Q: The target is the glycolipid transfer protein of Aureobasidium melanogenum.

Target sequence: MAAFPPGGTFFDTLKRSFTDVPVESGKIATTQFLEACESLTTLFDVLGSTAFKPVKSDMTGNIKKIRDRQLAAPVDSETLQDLVRNELATKKHTATEGLVWLNRALDFTAQALRQNLTNSGEEVSVSFRSAYGNTLSKHHSFMIKPIFSAAMSATPYRKDFYAKLGDDQARVEKELGVWLSSLENIVKILNDFLASKEAKW

Starting minibinder sequence: SFEEAFDYFGELGSEEHFDEFLETVIEELIEEEDEELVEEFFTALSKFYKKYDKKNYGAKEIKALFDLAEEYGLDDAFDVLEYMKKKAKQ

Here is the predicted structure of the unmutated complex.
């Protein structure tokens, strides 16, 4: 995990913040989105690097699927929506399915962190379990659910979690809120798009 | 896969979470009644004990594992279960 300067936060360490992902007319820039997702995966090291390794690995694998498609067809992949439309036109869905799973993981993370941010008396594990029930649980097999249960039990206490994100908790909470607003907007766009007929295979 | 799940719990190092995983998987294997899945499970379980040698992992589920292996006539599974039983008595 990268160090941050005195008075800085975890959000200063991100190579790409979700606040910096271009969204033009509802279309999400592929390159910047993938960079922001990679930056987000470092958050799981804060939550528990051993316990959350499968989550980070899953996200990294799905990022790679999308990036591989982008590199194979760069002109057709400048936005996520274009990448999906053009991939499905070739009767392939590897990157599209990767995006579905990546977006589910983003939604999970966004819901957990937003809930904890707005409920100061709630431990991080409670927030993540609630988010798991709302997002990933219905898509996971009997084999995967215990892995997520173990990971969520290993999260730090709320105080320790926020302390790991920066020395000034008020600043951490403010920057987390701003970052979450951008992430939530992107997740909403993707939820709507991926539910549409254009993204079905 | 079962092998990947066992590797996760071996690296995690938590007997409690491993036992919860086993309990959940055993209940599902009994419900699904899929012999190939049960065979895959026991193969992965054997590899787990060879790799991690976790003395008390799964001790609470040994009887349920024997019952499951017996139901499907999986003679190879008895070898790993007898090994587990012996180590659990440590």
């Amino acid at each position: 995990m990268a160090a941050f300067p005195p008075g800085g936060t975890f959000f200063d360490t991100l190579k790409r913040s979700f606040t910096d992902v271009p969204v033009e007319s509802g279309k999400i820039a592929t390159t910047q989105f993938l960079e922001a997702c990679e930056s987000l995966t470092t958050l799981f090291d804060v939550l528990g690097s051993t316990a959350f390794k499968p989550v980070k690995s899953d996200m990294t694998g799905n990022i790679k699927k999308i990036r591989d498609r982008q590199l194979a067809a760069p002109v057709d992949s400048e936005t996520l929506q274009d990448l999906v439309r053009n991939e499905l036109a070739t009767k392939k869905h590897t990157a599209t399915e990767g995006l579905v799973w990546l977006n589910r993981a983003l939604d999970f993370t966004a819901q957990a962190l937003r809930q904890n941010l707005t409920n100061s008396g709630e431990e991080v594990s409670v927030s993540f379990r609630s988010a798991y029930g709302n997002t990933l649980s219905k898509h996971h097999s009997f084999m995967i659910k215990p892995i997520f249960s173990a990971a969520m039990s290993a999260t730090p206490y709320r105080k320790d979690f926020y302390a790991k994100l920066g020395d000034d908790q008020a600043r951490v909470e403010k920057e987390l809120g701003v970052w979450l607003s951008s992430l939530e907007n992107i997740v909403k766009i993707l939820n709507d798009f991926l539910a549409s007929k254009e993204a079905k295979w | 896969s079962f092998e990947e799940a066992f590797d996760y719990f071996g690296e995690l190092g938590s007997e409690e979470h491993f036992d919860e995983f086993l309990e959940t998987v055993i209940e599902e294997l009994i419900e699904e009644e899929d012999e190939e899945l049960v065979e895959e499970f026991f193969t992965a379980l054997s590899k787990f004990y060879k790799k991690y040698d976790k003395k008390n992992y799964g001790a609470k589920e040994i009887k349920a594992l024997f019952d499951l292996a017996e139901e499907y006539g999986l003679d190879d599974a008895f070898d790993v279960l007898e090994y587990m039983k012996k180590k659990a008595k440590q």

A: The structures here are computed, so every effect on binding is a prediction rather than a measurement.

Q: What does E32R do to the binder?

A: Predicted affinity is about the same, so the change is not kept. Glu32, in the binder's second helix, has no steady target contact, whereas Arg32 rests against target Phe142. Elsewhere, binder Tyr8 gains contacts while binder Phe21 loses target Met143.

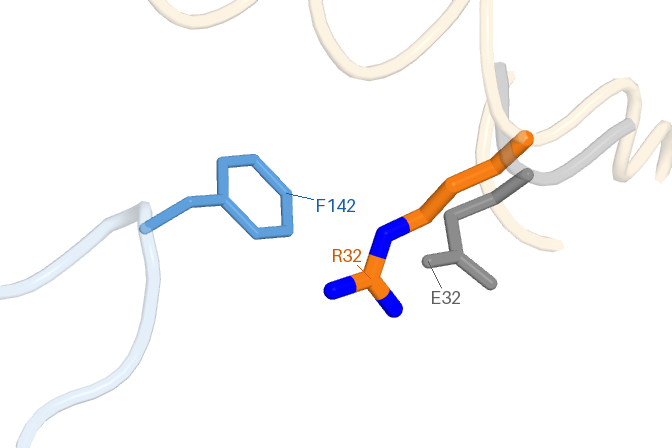
E32R beside target Phe142, with the old side chain gray, the new one orange and the target blue. The close-ups each come from a single predicted structure, whose polar contacts are dashed; the text follows the consensus of the predictions, so the two can differ.

Q: What about L12W?

A: This mutant is a far poorer predicted binder. Leu12, in the binder's first helix, lies against target Ala51, and with tryptophan there is no reliable bound pose. The large ring may not fit where leucine does.

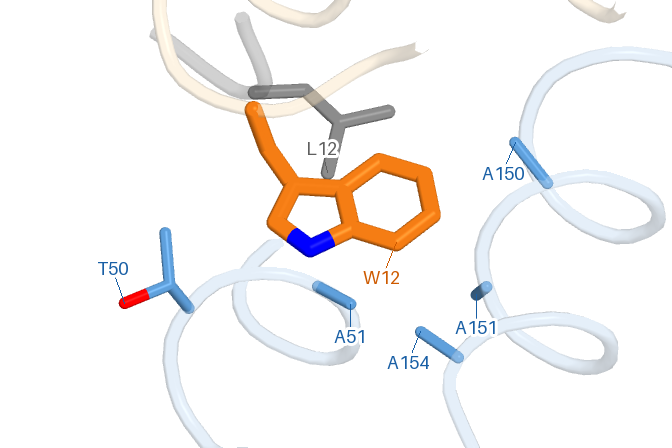
L12W with target Thr50, Ala51, Ala150, Ala151 and Ala154.

Q: How does G10A+E28V+A59E+E61F fare?

A: It is expected to reduce affinity sharply, and the binder's placement becomes uncertain. Of the replaced residues, only Glu28 steadily touches the target, at Phe142, but the other changes could disturb the binder's own fold.

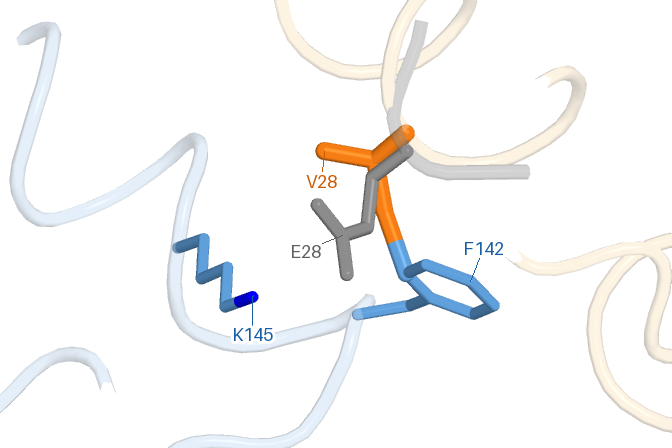
E28V with target Phe142 and Lys145, the earlier binder overlaid on the new pose.

Q: And S1D+E11Q+V25M+E28V?

A: That gives a poorer predicted binder. Binder positions 1 and 11 still only graze the target, and Met25 and Val28 stay against target Phe142. However, binder Phe2, Phe21 and Thr24 lose target Phe142, Met143 and Pro146, respectively, suggesting that neighboring packing is unsettled.

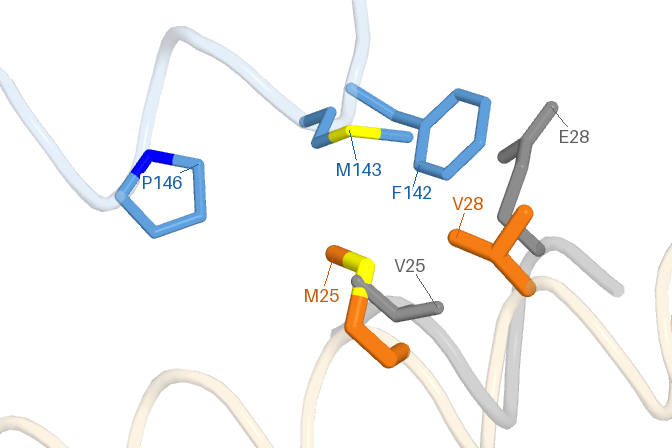
V25M+E28V with target Phe142, Met143 and Pro146.

Q: What happens with F9E?

A: A large drop in affinity is expected, with no dependable pose. Binder Phe9 covers target Pro146, Ile147 and Ala150. Burying a charged glutamate against that nonpolar patch is probably costly.

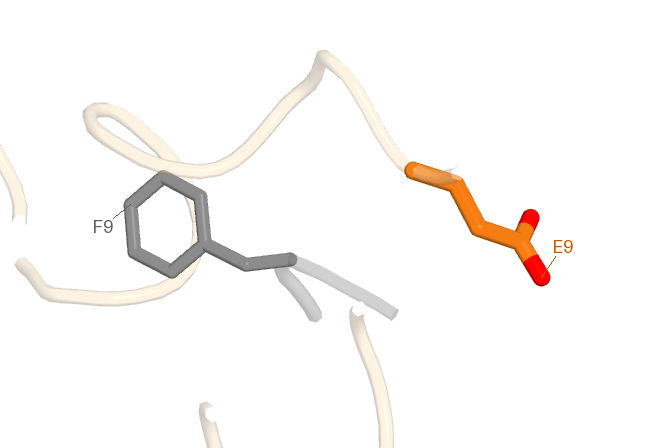
F9E, with the earlier binder overlaid on the new pose.

Q: What is the effect of A5I?

A: It is expected to reduce affinity. Binder Ala5 touches target Met143, and isoleucine also reaches target Ile147, but binder Phe2 comes off target Phe142. Extra bulk here may cost a close fit nearby.

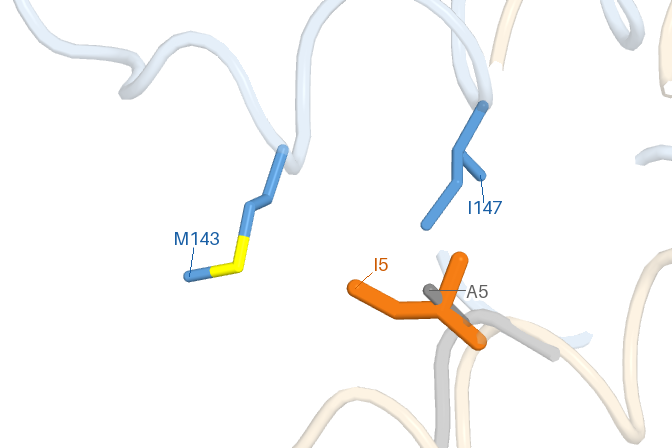
A5I with target Met143 and Ile147.

Q: How about F9L+S14F+F21Y+E32R?

A: This is a better predicted binder and replaces the starting sequence as the best design so far. Binder Tyr21 keeps phenylalanine's contacts, adds target Ile147 and hydrogen-bonds to the backbone of target Met143. The smaller Leu9 retains only target Ile147, Arg32 meets target Phe142, and Phe14 has no steady contact.

Binder Tyr8 also leaves target Ala51, settling against target Ile144 and Phe148 and hydrogen-bonding to target Asp58. Pairing nonpolar packing with these hydrogen bonds plausibly helps, though no single change can take the credit.

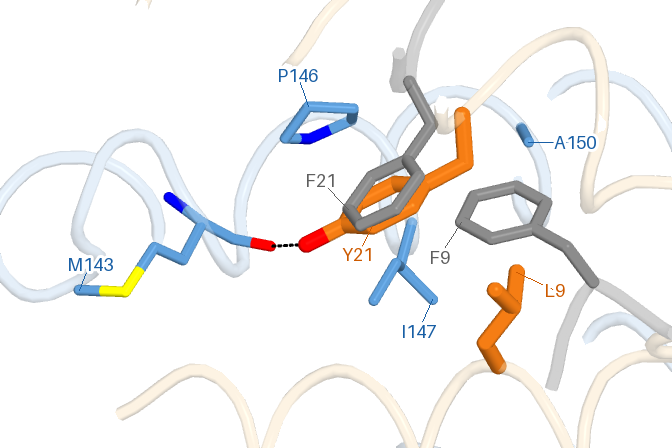
F9L+F21Y with target Met143, Pro146, Ile147 and Ala150.

Q: On that design, what does H17F do?

A: It makes a much poorer predicted binder. Binder His17 only brushes target Ala150 and phenylalanine sits more fully on it, but binder Tyr8 loses target Asp58, Ile144 and Phe148. The local gain seems to come at the expense of a more valuable site.

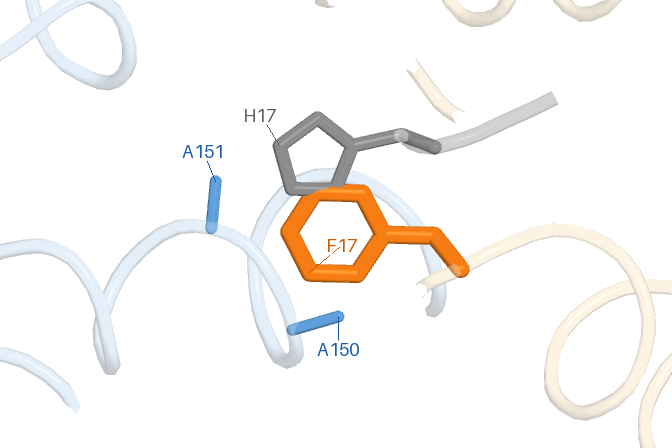
H17F with target Ala150 and Ala151.

Q: What comes of A5V+L12Q+H17L+S46D?

A: Affinity is expected to fall steeply, and no clear binding arrangement emerges. In the best design so far, binder Leu12 lies against target Ile147, Ala150 and Ala151. Polar glutamine may suit that surface badly, although the other changes could contribute.

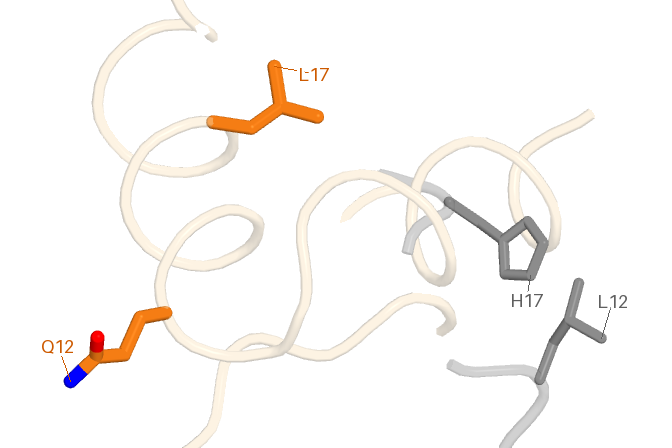
L12Q+H17L, with the earlier binder overlaid on the new pose.

Q: And A5Y+Y8W+L9Y+R32W?

A: The mutant is a far poorer predicted binder and cannot be placed with confidence. Each change enlarges a binder residue that already touches the target's stretch from Phe142 to Phe148, so crowding is a likely cause.

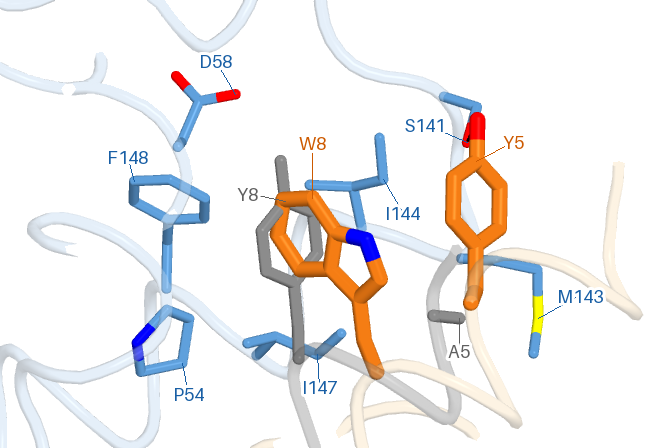
A5Y+Y8W with target residues including Asp58, Met143, Ile144 and Ile147.

Q: How does Y8F+L12E+Y52D+A77F compare?

A: It is expected to reduce affinity greatly. Binder Phe8 lacks tyrosine's hydroxyl and loses the hydrogen bond to target Asp58, along with contact with target Ile144 and Phe148. Binder Glu12 gives up leucine's nonpolar contacts and merely skims target Thr50. Either loss could matter, while binder positions 52 and 77 stay off the interface.

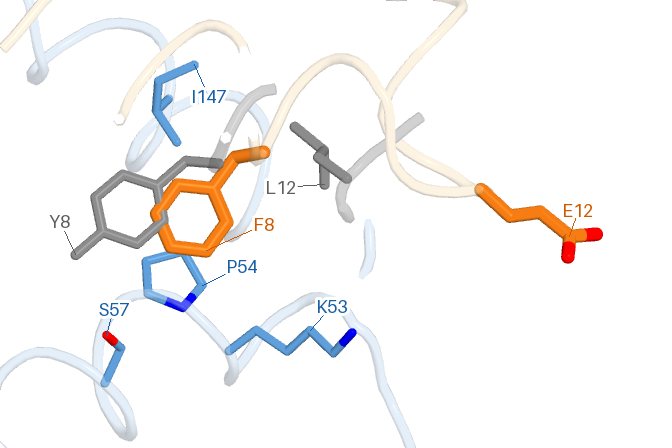
Y8F+L12E with target Lys53, Pro54, Ser57 and Ile147, the earlier binder overlaid on the new pose.

Q: What about F2W+A5V+Y21F+E28V?

A: The result is a poorer predicted binder, in a shifted pose. Binder Phe21 cannot make tyrosine's hydrogen bond to target Met143 and touches only target Pro146. Binder Trp2 loses target Phe142, and binder Tyr8 loses its bond to target Asp58. Binder Val5 reaches target Ile147, apparently without making up the difference.

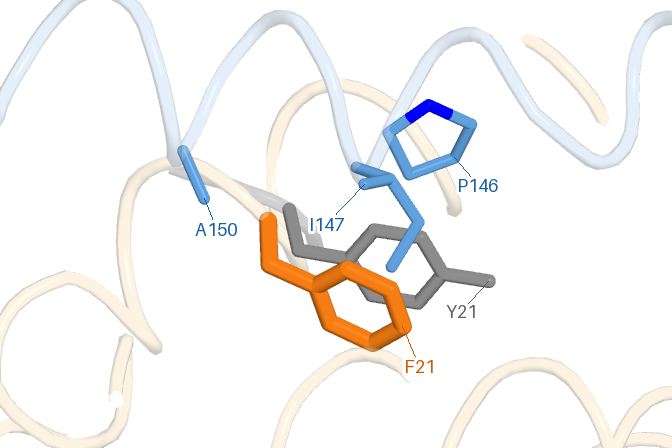
Y21F with target Pro146, Ile147 and Ala150, the earlier binder overlaid on the new pose.

Q: What does A5V+F14S+Y21F+N56E give?

A: A large reduction in affinity is expected. The pose shifts again, binder Phe21 holds only target Pro146, and binder Tyr8 returns from target Asp58 to target Ala51. This mutant shares A5V+Y21F with the previous one, which casts suspicion on that pair without separating them.

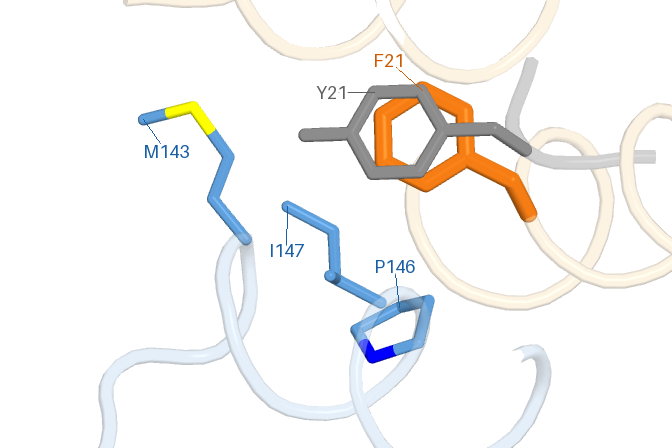
Y21F with target Met143, Pro146 and Ile147.

Q: How does E28Y fare?

A: It is a far poorer predicted binder, with no trustworthy pose. Binder Glu28 lies against target Phe142, where another aromatic ring might seem a natural partner. The contacts do not explain this result.

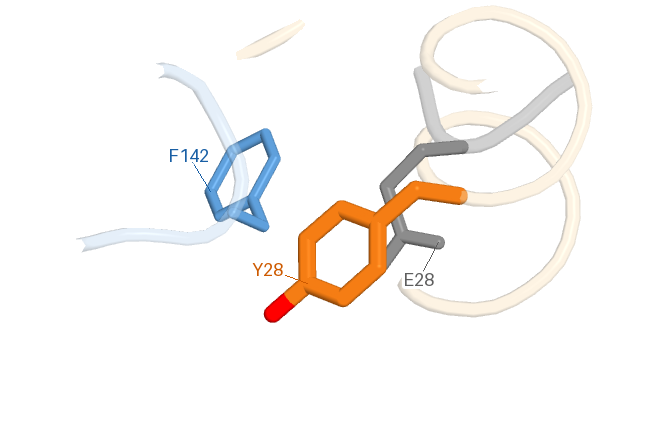
E28Y beside target Phe142.

Q: And A5K+Y8H+Y21F+R32I?

A: These changes are expected to reduce affinity sharply, and they leave the binder's position unresolved. They put a charge where binder Ala5 meets target Met143 and remove the tyrosines that bond to target Asp58 and Met143. Any of these could be responsible.

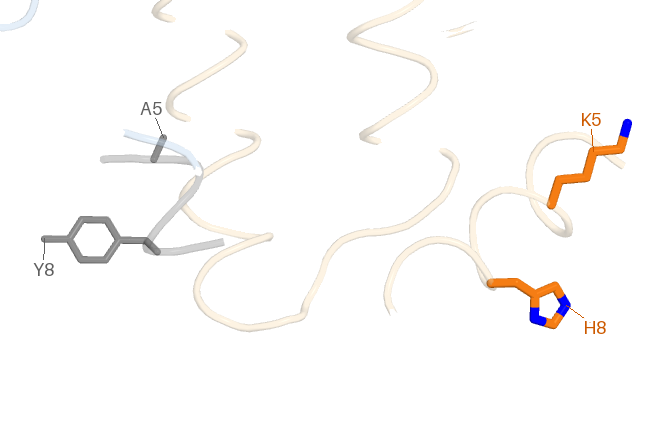
A5K+Y8H, with the earlier binder overlaid on the new pose.

Q: What happens with E4K+T24I+E61Q+K85R?

A: It is expected to enhance affinity slightly and becomes the best design so far. Binder Lys4 rests on target Ile144, which Glu4 hardly reaches, and its positive charge may suit nearby target Asp58. Binder Ile24 keeps threonine's contact with target Pro146 using a more nonpolar side chain. Binder positions 61 and 85 have no steady target contact, and the source of the small gain is not isolated.

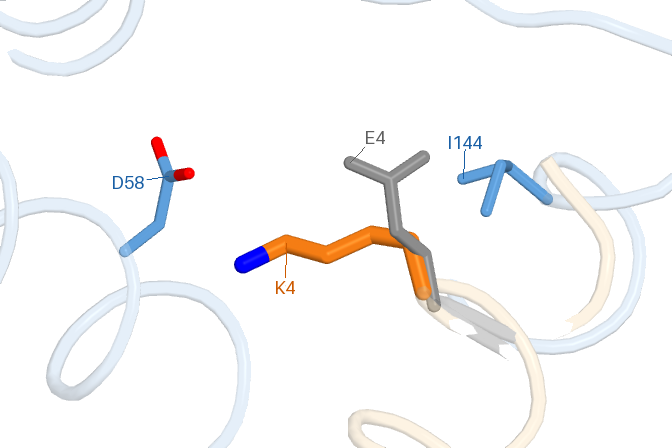
E4K with target Asp58 and Ile144.

Q: From there, what does F2V+Y8L+E11Q+Y21G do?

A: It yields a much poorer predicted binder that lacks a convincing pose. The binder's aromatic rings at positions 2, 8 and 21 are removed, probably stripping away much of the packing. Binder Glu11, which hydrogen-bonds to target Ser57, is replaced as well.

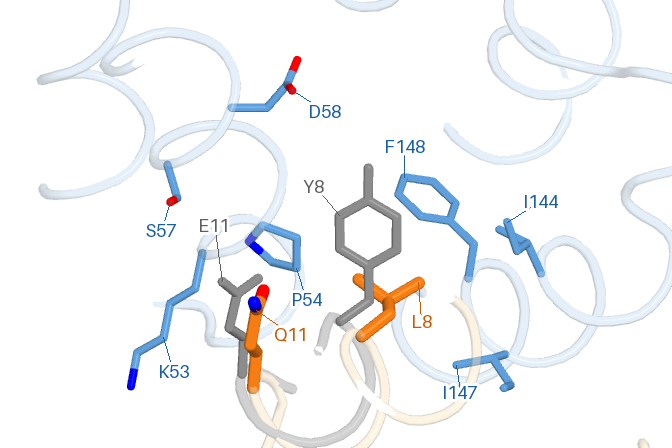
Y8L+E11Q with target residues including Pro54, Ser57, Asp58 and Ile147.

Q: How about Y8V+L9M+Y21L+R32I?

A: Expected affinity drops a long way, and the bound arrangement is uncertain. All the new side chains are nonpolar, but binder Val8 and Leu21 lack the tyrosines' reach and hydroxyls. Hydrophobicity alone appears insufficient.

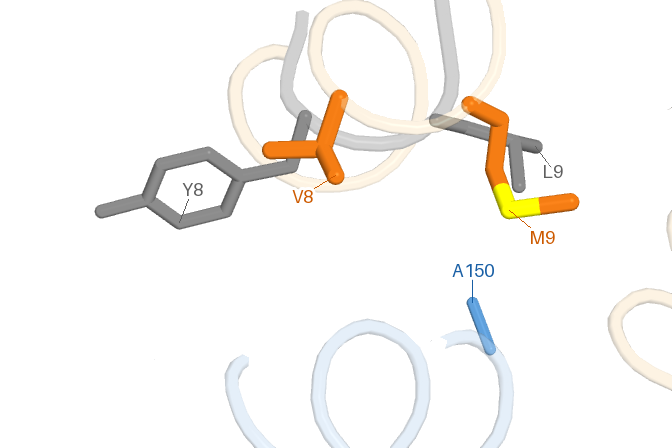
Y8V+L9M with target Ala150, the earlier binder overlaid on the new pose.

Q: What is the effect of Y21W?

A: This change is expected to enhance affinity, and it is kept. Like tyrosine, binder Trp21 hydrogen-bonds to the backbone of target Met143, presumably through its ring NH, and lies against target Pro146 and Ile147. Its packing against target Met143 is lost, but binder Val25 takes up that contact. The broader ring may fit this patch better while preserving a hydrogen-bond donor.

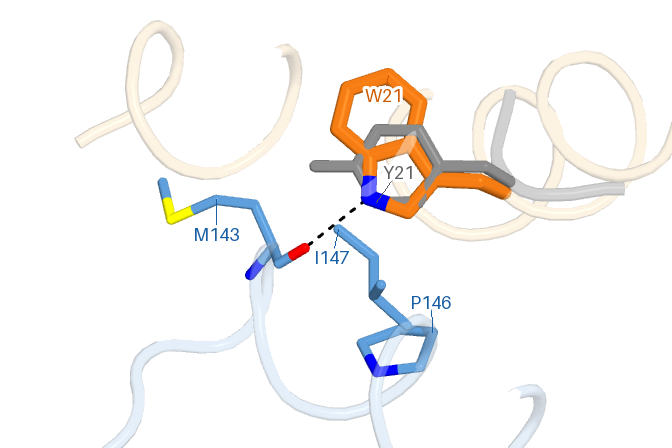
Y21W with target Met143, Pro146 and Ile147.

Q: Which design is best overall?

A: The one carrying E4K+F9L+S14F+F21W+T24I+E32R+E61Q+K85R, a far better predicted binder than the start. Its modeled interface is confident and includes a salt bridge between binder Lys4 and target Asp58.

Final sequence: SFEKAFDYLGELGFEEHFDEWLEIVIEELIEREDEELVEEFFTALSKFYKKYDKKNYGAKQIKALFDLAEEYGLDDAFDVLEYMRKKAKQ

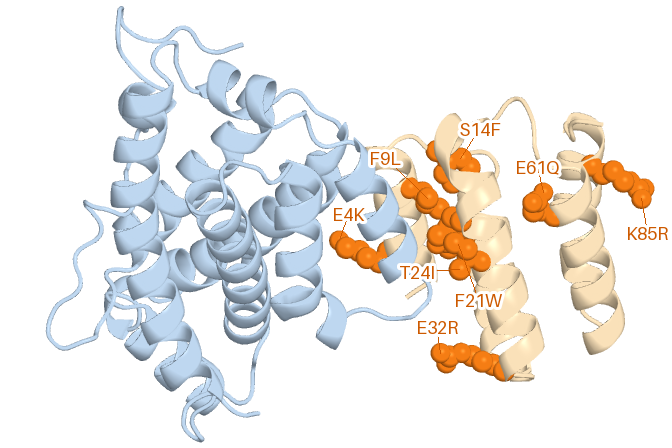
The final complex, with the target pale blue, the binder pale orange and side chains that differ from the start as orange spheres.

Q: What does this target want from a binder?

A: The predictions favor close packing over the target's nonpolar surface from Phe142 to Ala151, anchored by aromatic residues that also donate hydrogen bonds. On the binder, that means tyrosine at position 8, reaching target Asp58, and tryptophan ahead of tyrosine at 21, reaching the backbone of target Met143.

Around these, the favored binder keeps a small Ala5 and nonpolar Phe2, Leu9, Leu12, Ile24 and Val25. Its Glu28, Arg32 and Leu37 gather around target Phe142, while its Lys4 and Glu11 supply polar partners for target Asp58 and Ser57.

The predictions disfavor extra bulk at binder positions 5, 12, 17 and 28, and a negative charge at 9. Polar replacements at 12 and loss of the donors at 8 or 21 also look unfavorable, though that evidence comes only from combined changes.